Scientist: How does a binder grip a surface where small alanines and glycines lie beside a tryptophan, methionines and a few charges? That is the problem at this site on a VOC family protein from Xanthomonas.

The target is: MARPRSDGMRSVADGTRTGAAAPLRYASPMDCPVSLAPTQRMTFTTLTPMLRCADLTTALAFYTETLAFRLDGGAVAAGWVSLRHGPLALMLATRLSEDDATVSDVACSLYFRTDEVDAWWQRLHPHGRIVYPLQDFDYGMREFAIHDADGHLLQFGQTLCR

The starting minibinder is: GKSMKQQMDDLVAQFEQAYNDFMAAEKAAGGDAAKISAGDKERLRRQFRAARARLEAVDRALQTTDDEDAPNYKQGVKIIRALIKKYLKELQ

Structure prediction before any mutation:
Amino acid sequence: MARPRSDGMRSVADGTRTGAAAPLRYASPMDCPVSLAPTQRMTFTTLTPMLRCADLTTALAFYTETLAFRLDGGAVAAGWVSLRHGPLALMLATRLSEDDATVSDVACSLYFRTDEVDAWWQRLHPHGRIVYPLQDFDYGMREFAIHDADGHLLQFGQTLCR
Amino acid sequence: GKSMKQQMDDLVAQFEQAYNDFMAAEKAAGGDAAKISAGDKERLRRQFRAARARLEAVDRALQTTDDEDAPNYKQGVKIIRALIKKYLKELQ
Repeated sequence: MARPRSDGMRSVADGTRTGAAAPLRYASPMDCPVSLAPTQRMTFTTLTPMLRCADLTTALAFYTETLAFRLDGGAVAAGWVSLRHGPLALMLATRLSEDDATVSDVACSLYFRTDEVDAWWQRLHPHGRIVYPLQDFDYGMREFAIHDADGHLLQFGQTLCR
Repeated sequence: GKSMKQQMDDLVAQFEQAYNDFMAAEKAAGGDAAKISAGDKERLRRQFRAARARLEAVDRALQTTDDEDAPNYKQGVKIIRALIKKYLKELQ
């Protein structure tokens, strides 16, 4: 069965996002002159995932030593680390005890684009937790996937040339 | 003044020092924080309160900075604040 093509049509994964107008008045309309044209809408500036980890020491080692992220701030003892890999930013945080249970149990999914997917497969597949092995998909990607130790899904993909 | 990254790094280092001193005192007390001496508990509480004061200063600076990483630093501040609260409670 052919896979459905995702061509930028957004699924409505946003139900009630507008109700959570966290009042970050950082973009106060009064401080932004009429730079918003009639058809223009608000934009995001950055996206930085924060992954909750049962064992921050082990997670930090995997993301820095195996996925070649660089530690840019924080410390394991501080329960929070900030990581970089080229233009990518990622945070890892400890699971706080009882006062954050509804947040810390959520696994997430990350898709890494690379021009070197075969090399990443060779580096990563011996560590196990393979969800699917490196293969070519009919939507034009050469791709594999693993889980990290906390159950986050990590996909690695390279566009097939031509 | 210091960049926001340097202010965050200083906060992290100060918290790490308090954390490491707490772990050493707990280990010396046989792995039981309740058995840390009253004198050591008071010294450790002062260290965590000092870290909290620095944290609040960093949090205030984050409110007015144009550093593009400020939102990420605010997440770190939230985590560290929660840990300070935890350890101050353990030292009561």

Colleague: All structures and binding changes here are computed predictions, not laboratory measurements. The binder presents helices 1 and 3 to the site. Each step mutates the baseline, the best design so far, and is compared with it.

Scientist: Does K5R/F15W cost us anything in binding?

Colleague: Yes, a large loss is predicted. In helix 1, Lys5 hydrogen-bonds to the target's Asp72 backbone, and Phe15 rests on its Ala77 and Ala78. The variant cannot be placed reliably, so contacts cannot tell us which larger side chain is responsible.

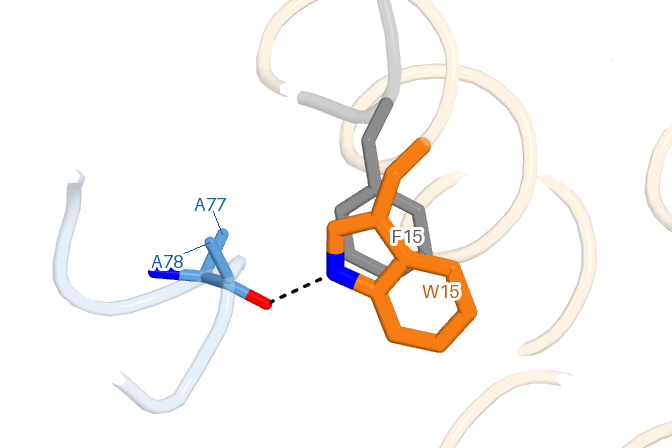
F15W beside target Ala77 and Ala78, with the old side chain gray, the new one orange and target residues blue. Dashes in these pictures mark polar contacts in a single prediction; the text goes by what most predictions agree on, which may be fewer bonds.

Scientist: What is your best estimate for Y19R/N72D?

Colleague: It weakens binding, by this estimate. Arg19 in helix 1 keeps tyrosine's contact with target Ala77. In helix 3, the new aspartate still meets target Thr48 and Met91, adding a hydrogen bond to the threonine, but binder Leu83 loses target Ala78. A charge there may cost more than the bond repays.

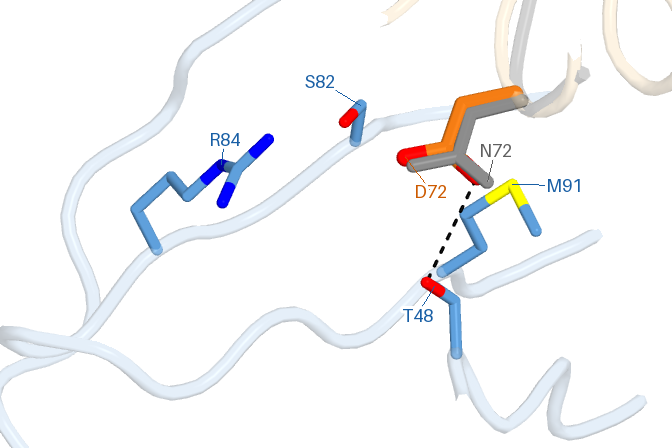
N72D with target Thr48, Ser82, Arg84 and Met91.

Scientist: Tell me whether D9R/L83F binds better or worse than the baseline.

Colleague: Far worse, in the prediction. Asp9 in helix 1 only grazes target Gly73, while Leu83 in helix 3 lies against target Ala78. No dependable arrangement emerges for the variant, leaving the cause open.

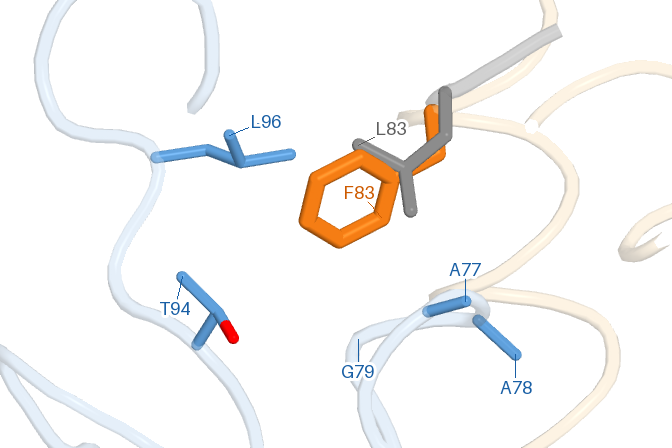
L83F with target Ala77, Ala78, Gly79, Thr94 and Leu96.

Scientist: We are deciding what to keep, so should Y19H/Q75E bind worse than the baseline?

Colleague: No, it is predicted to bind better, and it becomes the baseline. His19 retains the contact with target Ala77, although binder Glu16 loses target Ala75. In helix 3, Glu75 reaches target Met50 as well as the Met91 that glutamine touches. Broader methionine contact may help, but neither mutation is tested alone.

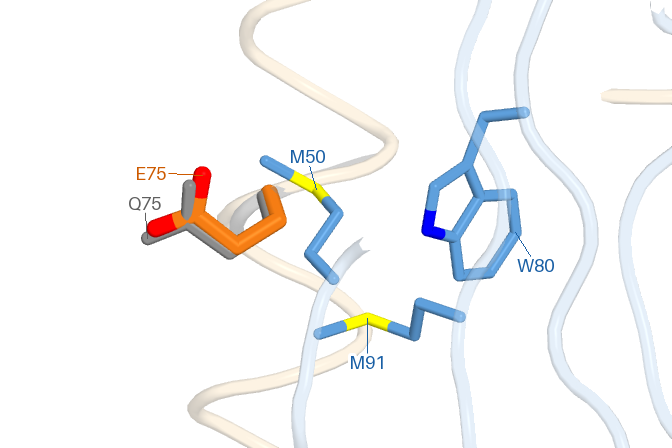
Q75E with target Met50, Trp80 and Met91.

Scientist: Does T65S/I79Y cost us any binding?

Colleague: No cost; predicted binding stays about level, and the baseline stands. Binder loop position 65 has no lasting target contact with either side chain. In helix 3, Tyr79 keeps isoleucine's contacts with target Gly79, Trp80, Ala93 and Leu96, adds Met50, and hydrogen-bonds to Asp100, Thr102 and the Thr94 backbone. These richer contacts do not explain the unchanged result.

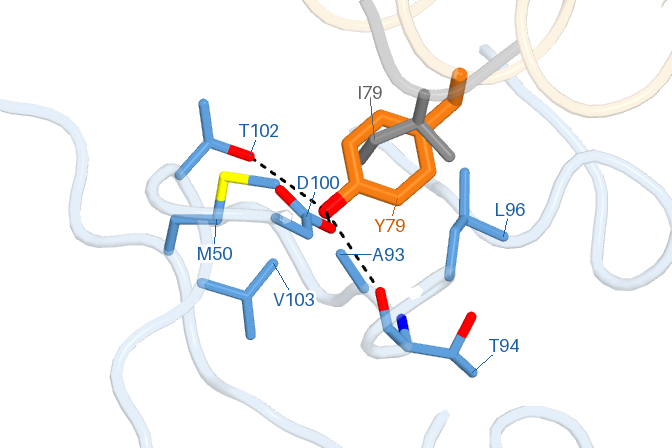
I79Y with target Met50, Ala93, Thr94, Leu96, Asp100 and Thr102.

Scientist: Would you estimate that E16L/D69R strengthens, weakens or preserves binding?

Colleague: Roughly preserves it, as modelled, so neither mutation is kept. Leu16 in helix 1 settles against target Ala75 and Ala77, which glutamate only brushes. In helix 3, Asp69 pairs with target Arg84 but sits near target Asp72; Arg69 instead pairs with that aspartate and faces target Arg70 and Arg84. The reversal seems to trade one repulsion for another, and contacts elsewhere are both gained and lost.

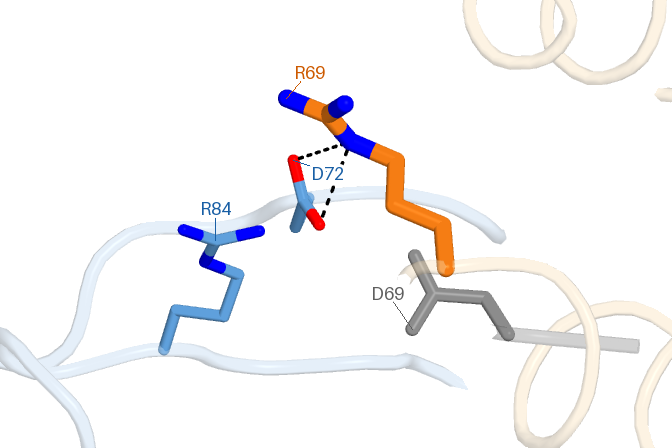
D69R with target Asp72 and Arg84.

Scientist: Does Y73H/E75D leave binding better or worse?

Colleague: Worse, by prediction. Position 73 in helix 3 skims target Trp80 with either ring, and the shorter Asp75 still meets target Met50 and Met91. Binder Asn72 even gains a hydrogen bond to target Thr48, so the contacts offer no clear explanation.

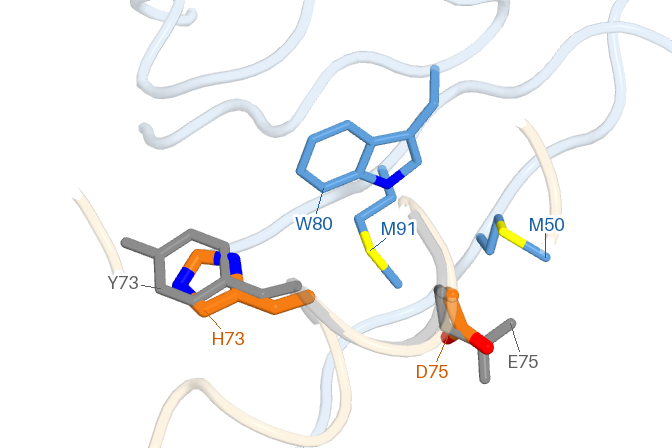
E75D and Y73H with target Met50, Trp80 and Met91.

Scientist: Should the E75W/I80W variant bind worse than the baseline?

Colleague: Yes, it is expected to be far worse. In helix 3, Glu75 lies against the target's methionines and Ile80 against its Ala78. Bulky indole rings may not fit there, but the variant's placement is too uncertain to show it.

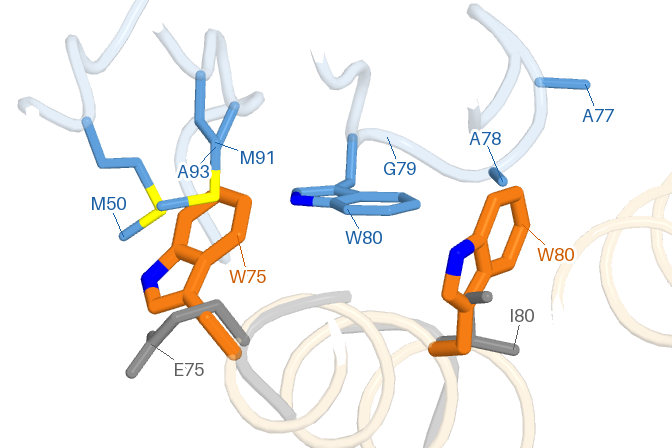
E75W and I80W laid onto the earlier design's pose, with target Met50, Ala78, Trp80 and Met91.

Scientist: Is there a binding cost to K5R/M8R?

Colleague: Yes, predicted binding falls. Arg5 keeps the backbone hydrogen bond to target Asp72 and adds a salt bridge with it, but approaches target Arg70. Arg8 in helix 1 touches target Trp80, as methionine does, and also bonds to that aspartate's backbone. Repulsion and the cost of stripping water from charged groups may outweigh the new bonds.

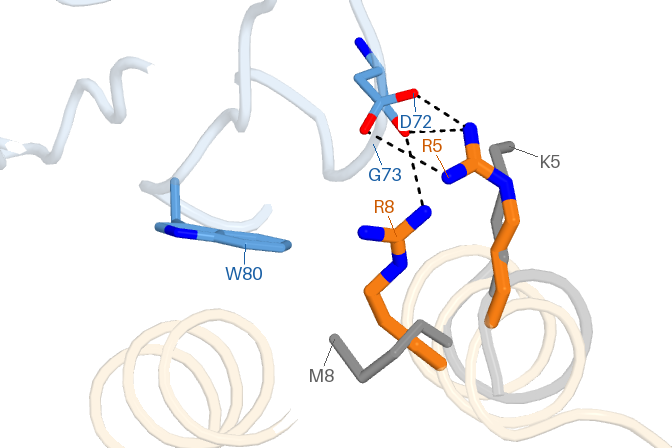
M8R and K5R with target Asp72, Gly73 and Trp80.

Scientist: Could you estimate what N72I/I79Y does to binding?

Colleague: Strengthens it, by this prediction, and both mutations join the baseline. Ile72 meets target Thr48 and Met91 as asparagine does, with a nonpolar surface that plausibly suits methionine better. Tyr79 gives up target Gly79, keeps Trp80, Ala93 and Leu96, and hydrogen-bonds to the Thr94 backbone. Binder Lys78 also reaches target Leu96. Since I79Y brings no gain alongside T65S, Ile72 may matter, but nothing isolates it.

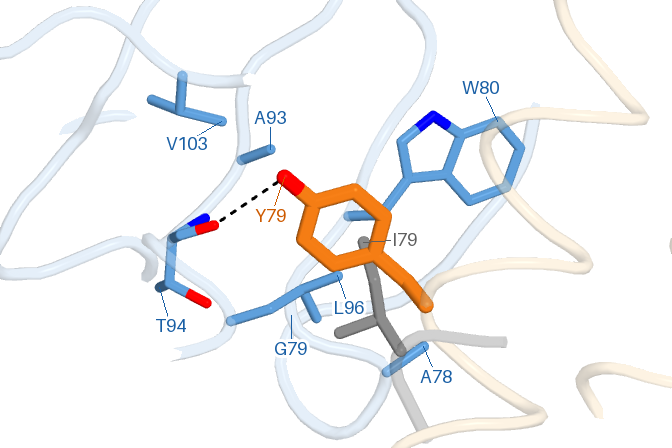
I79Y with target Trp80, Ala93, Thr94 and Leu96.

Scientist: Tell me whether Y79L/L83F leaves us better or worse off.

Colleague: Worse, in computed binding. Leu79 retains only target Trp80, losing Ala93, Leu96 and the Thr94 bond, and binder Lys78 also loses target Leu96. Phe83 extends from target Ala78 to Gly79, Thr94 and Leu96, apparently without making up the difference.

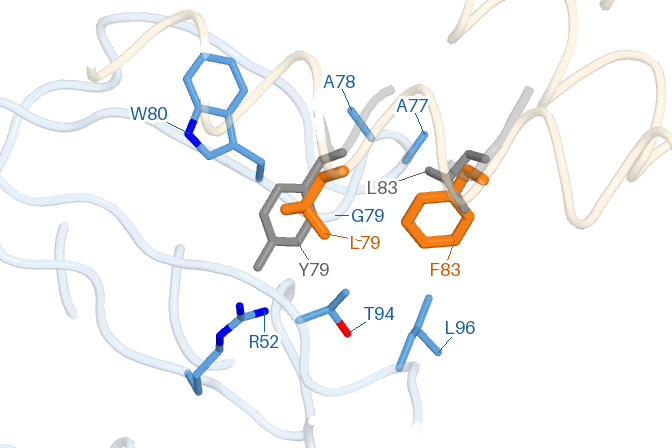
Y79L and L83F with target Ala78, Gly79, Trp80, Thr94 and Leu96.

Scientist: In choosing what to keep, should we expect V12A/I80L to bind worse?

Colleague: Yes, far worse than the baseline, as predicted. Val12 in helix 1 covers target Gly74, and Ile80 meets target Ala78. Such small partners may demand a closely matched shape, though the variant has no trustworthy placement to confirm that.

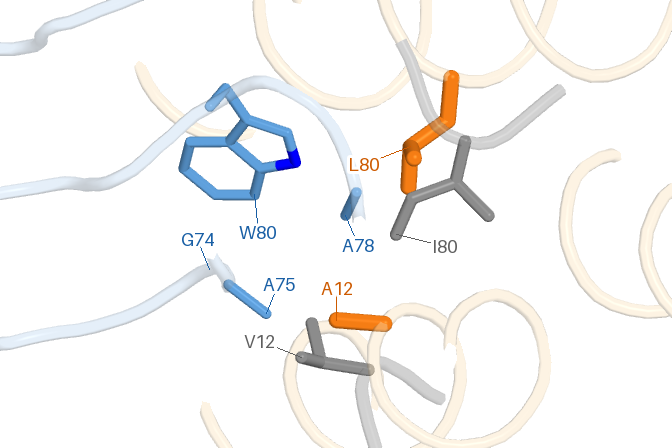
V12A and I80L with target Gly74, Ala75, Ala78 and Trp80.

Scientist: Does G76V/L83T cost us anything?

Colleague: Yes, a great deal of predicted binding. Gly76 in helix 3 hardly reaches target Trp80, whereas valine presses against it, and Thr83 loses leucine's hold on target Ala78. The binder shifts, making some new contacts but separating its Met8 from target Trp80 and its Asp69 from target Arg84. Crowding, lost nonpolar contact or both could be responsible.

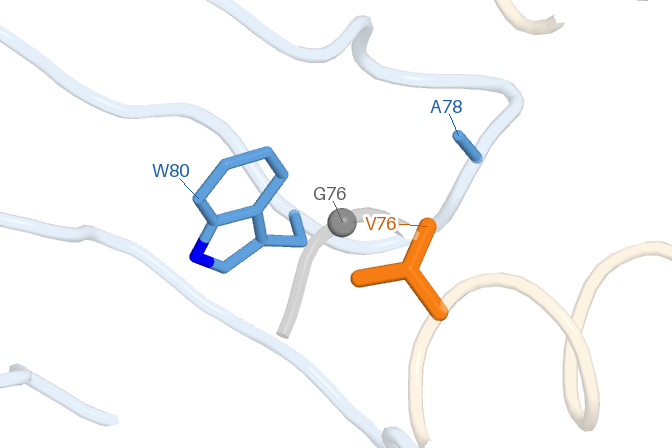
G76V with target Ala78 and Trp80.

Scientist: By your estimate, does V12H/I72V strengthen, weaken or preserve binding?

Colleague: Weakens it greatly, as modelled. His12 keeps target Gly74, Val72 keeps target Thr48 and Met91, and both now touch target Trp80. However, binder Met8 loses that tryptophan and binder Ile80 loses target Ala78. The larger histidine may disturb its neighbours, but the valine could contribute too.

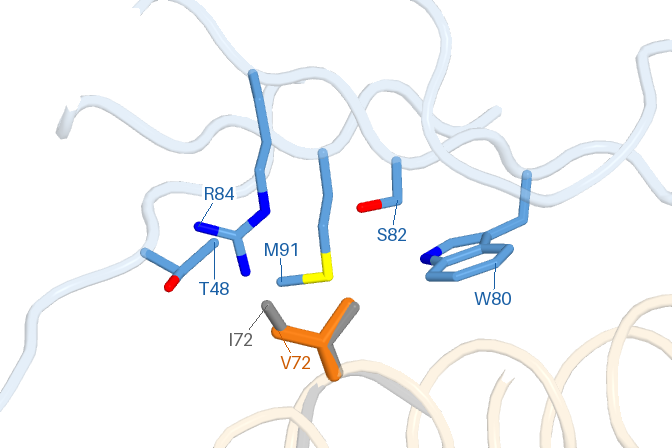
I72V with target Thr48, Trp80, Ser82, Arg84 and Met91.

Scientist: Is binding better or worse with E16L/P71R?

Colleague: Worse, the prediction says. Leu16 touches target Ala75, as glutamate does in this baseline. Pro71 in helix 3 rests against target Asp7, while arginine finds no stable partner. Losing proline's contact or rigidity may be the cause, though the mutations are not separated.

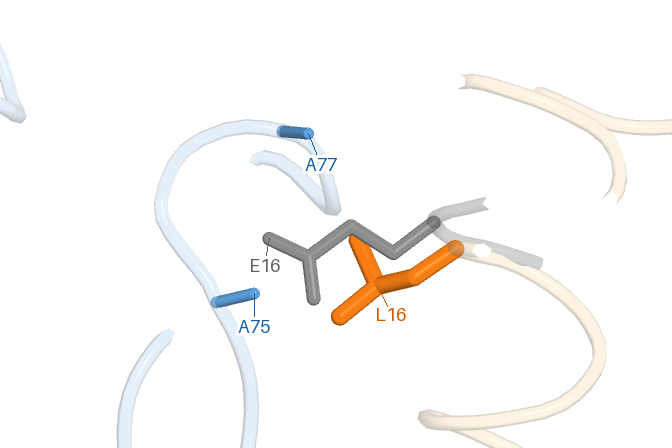
E16L with target Ala75 and Ala77.

Scientist: Which design comes out best overall?

Colleague: The one carrying Y19H/N72I/Q75E/I79Y, with a confidently modelled interface and far better predicted binding than the start.

Its sequence is: GKSMKQQMDDLVAQFEQAHNDFMAAEKAAGGDAAKISAGDKERLRRQFRAARARLEAVDRALQTTDDEDAPIYKEGVKYIRALIKKYLKELQ

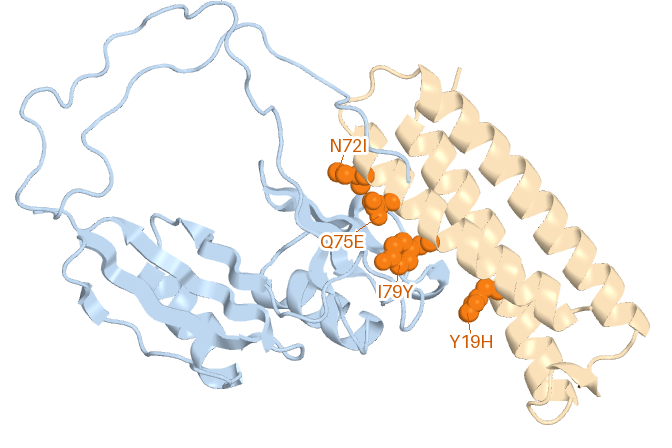
The final complex, with the target pale blue, the binder pale orange and side chains that differ from the start as orange spheres.

Scientist: What does this target want from a binder?

Colleague: The predictions favor closely fitted, mostly nonpolar contact, though paired mutations leave individual preferences tentative. On helix 3, that means Ile72 against target Thr48 and Met91, Glu75 alongside that methionine, and Tyr79 spanning target Trp80, Ala93 and Leu96 while bonding to the Thr94 backbone. Aliphatic Ile80 and Leu83 cover target Ala78, and acidic Asp69 pairs with target Arg84.

On helix 1, they favor Lys5 bonding to the target's Asp72 backbone, with hydrophobic Met8, Val12 and Phe15 on its Trp80, Gly74 and Ala78 respectively, and the His19 ring on its Ala77.

They disfavor variants that add bulk at binder positions 12, 15, 76, 80 or 83, or put charge at 8 or 72. Extra hydrogen bonds and salt bridges alone are no assurance of better predicted binding.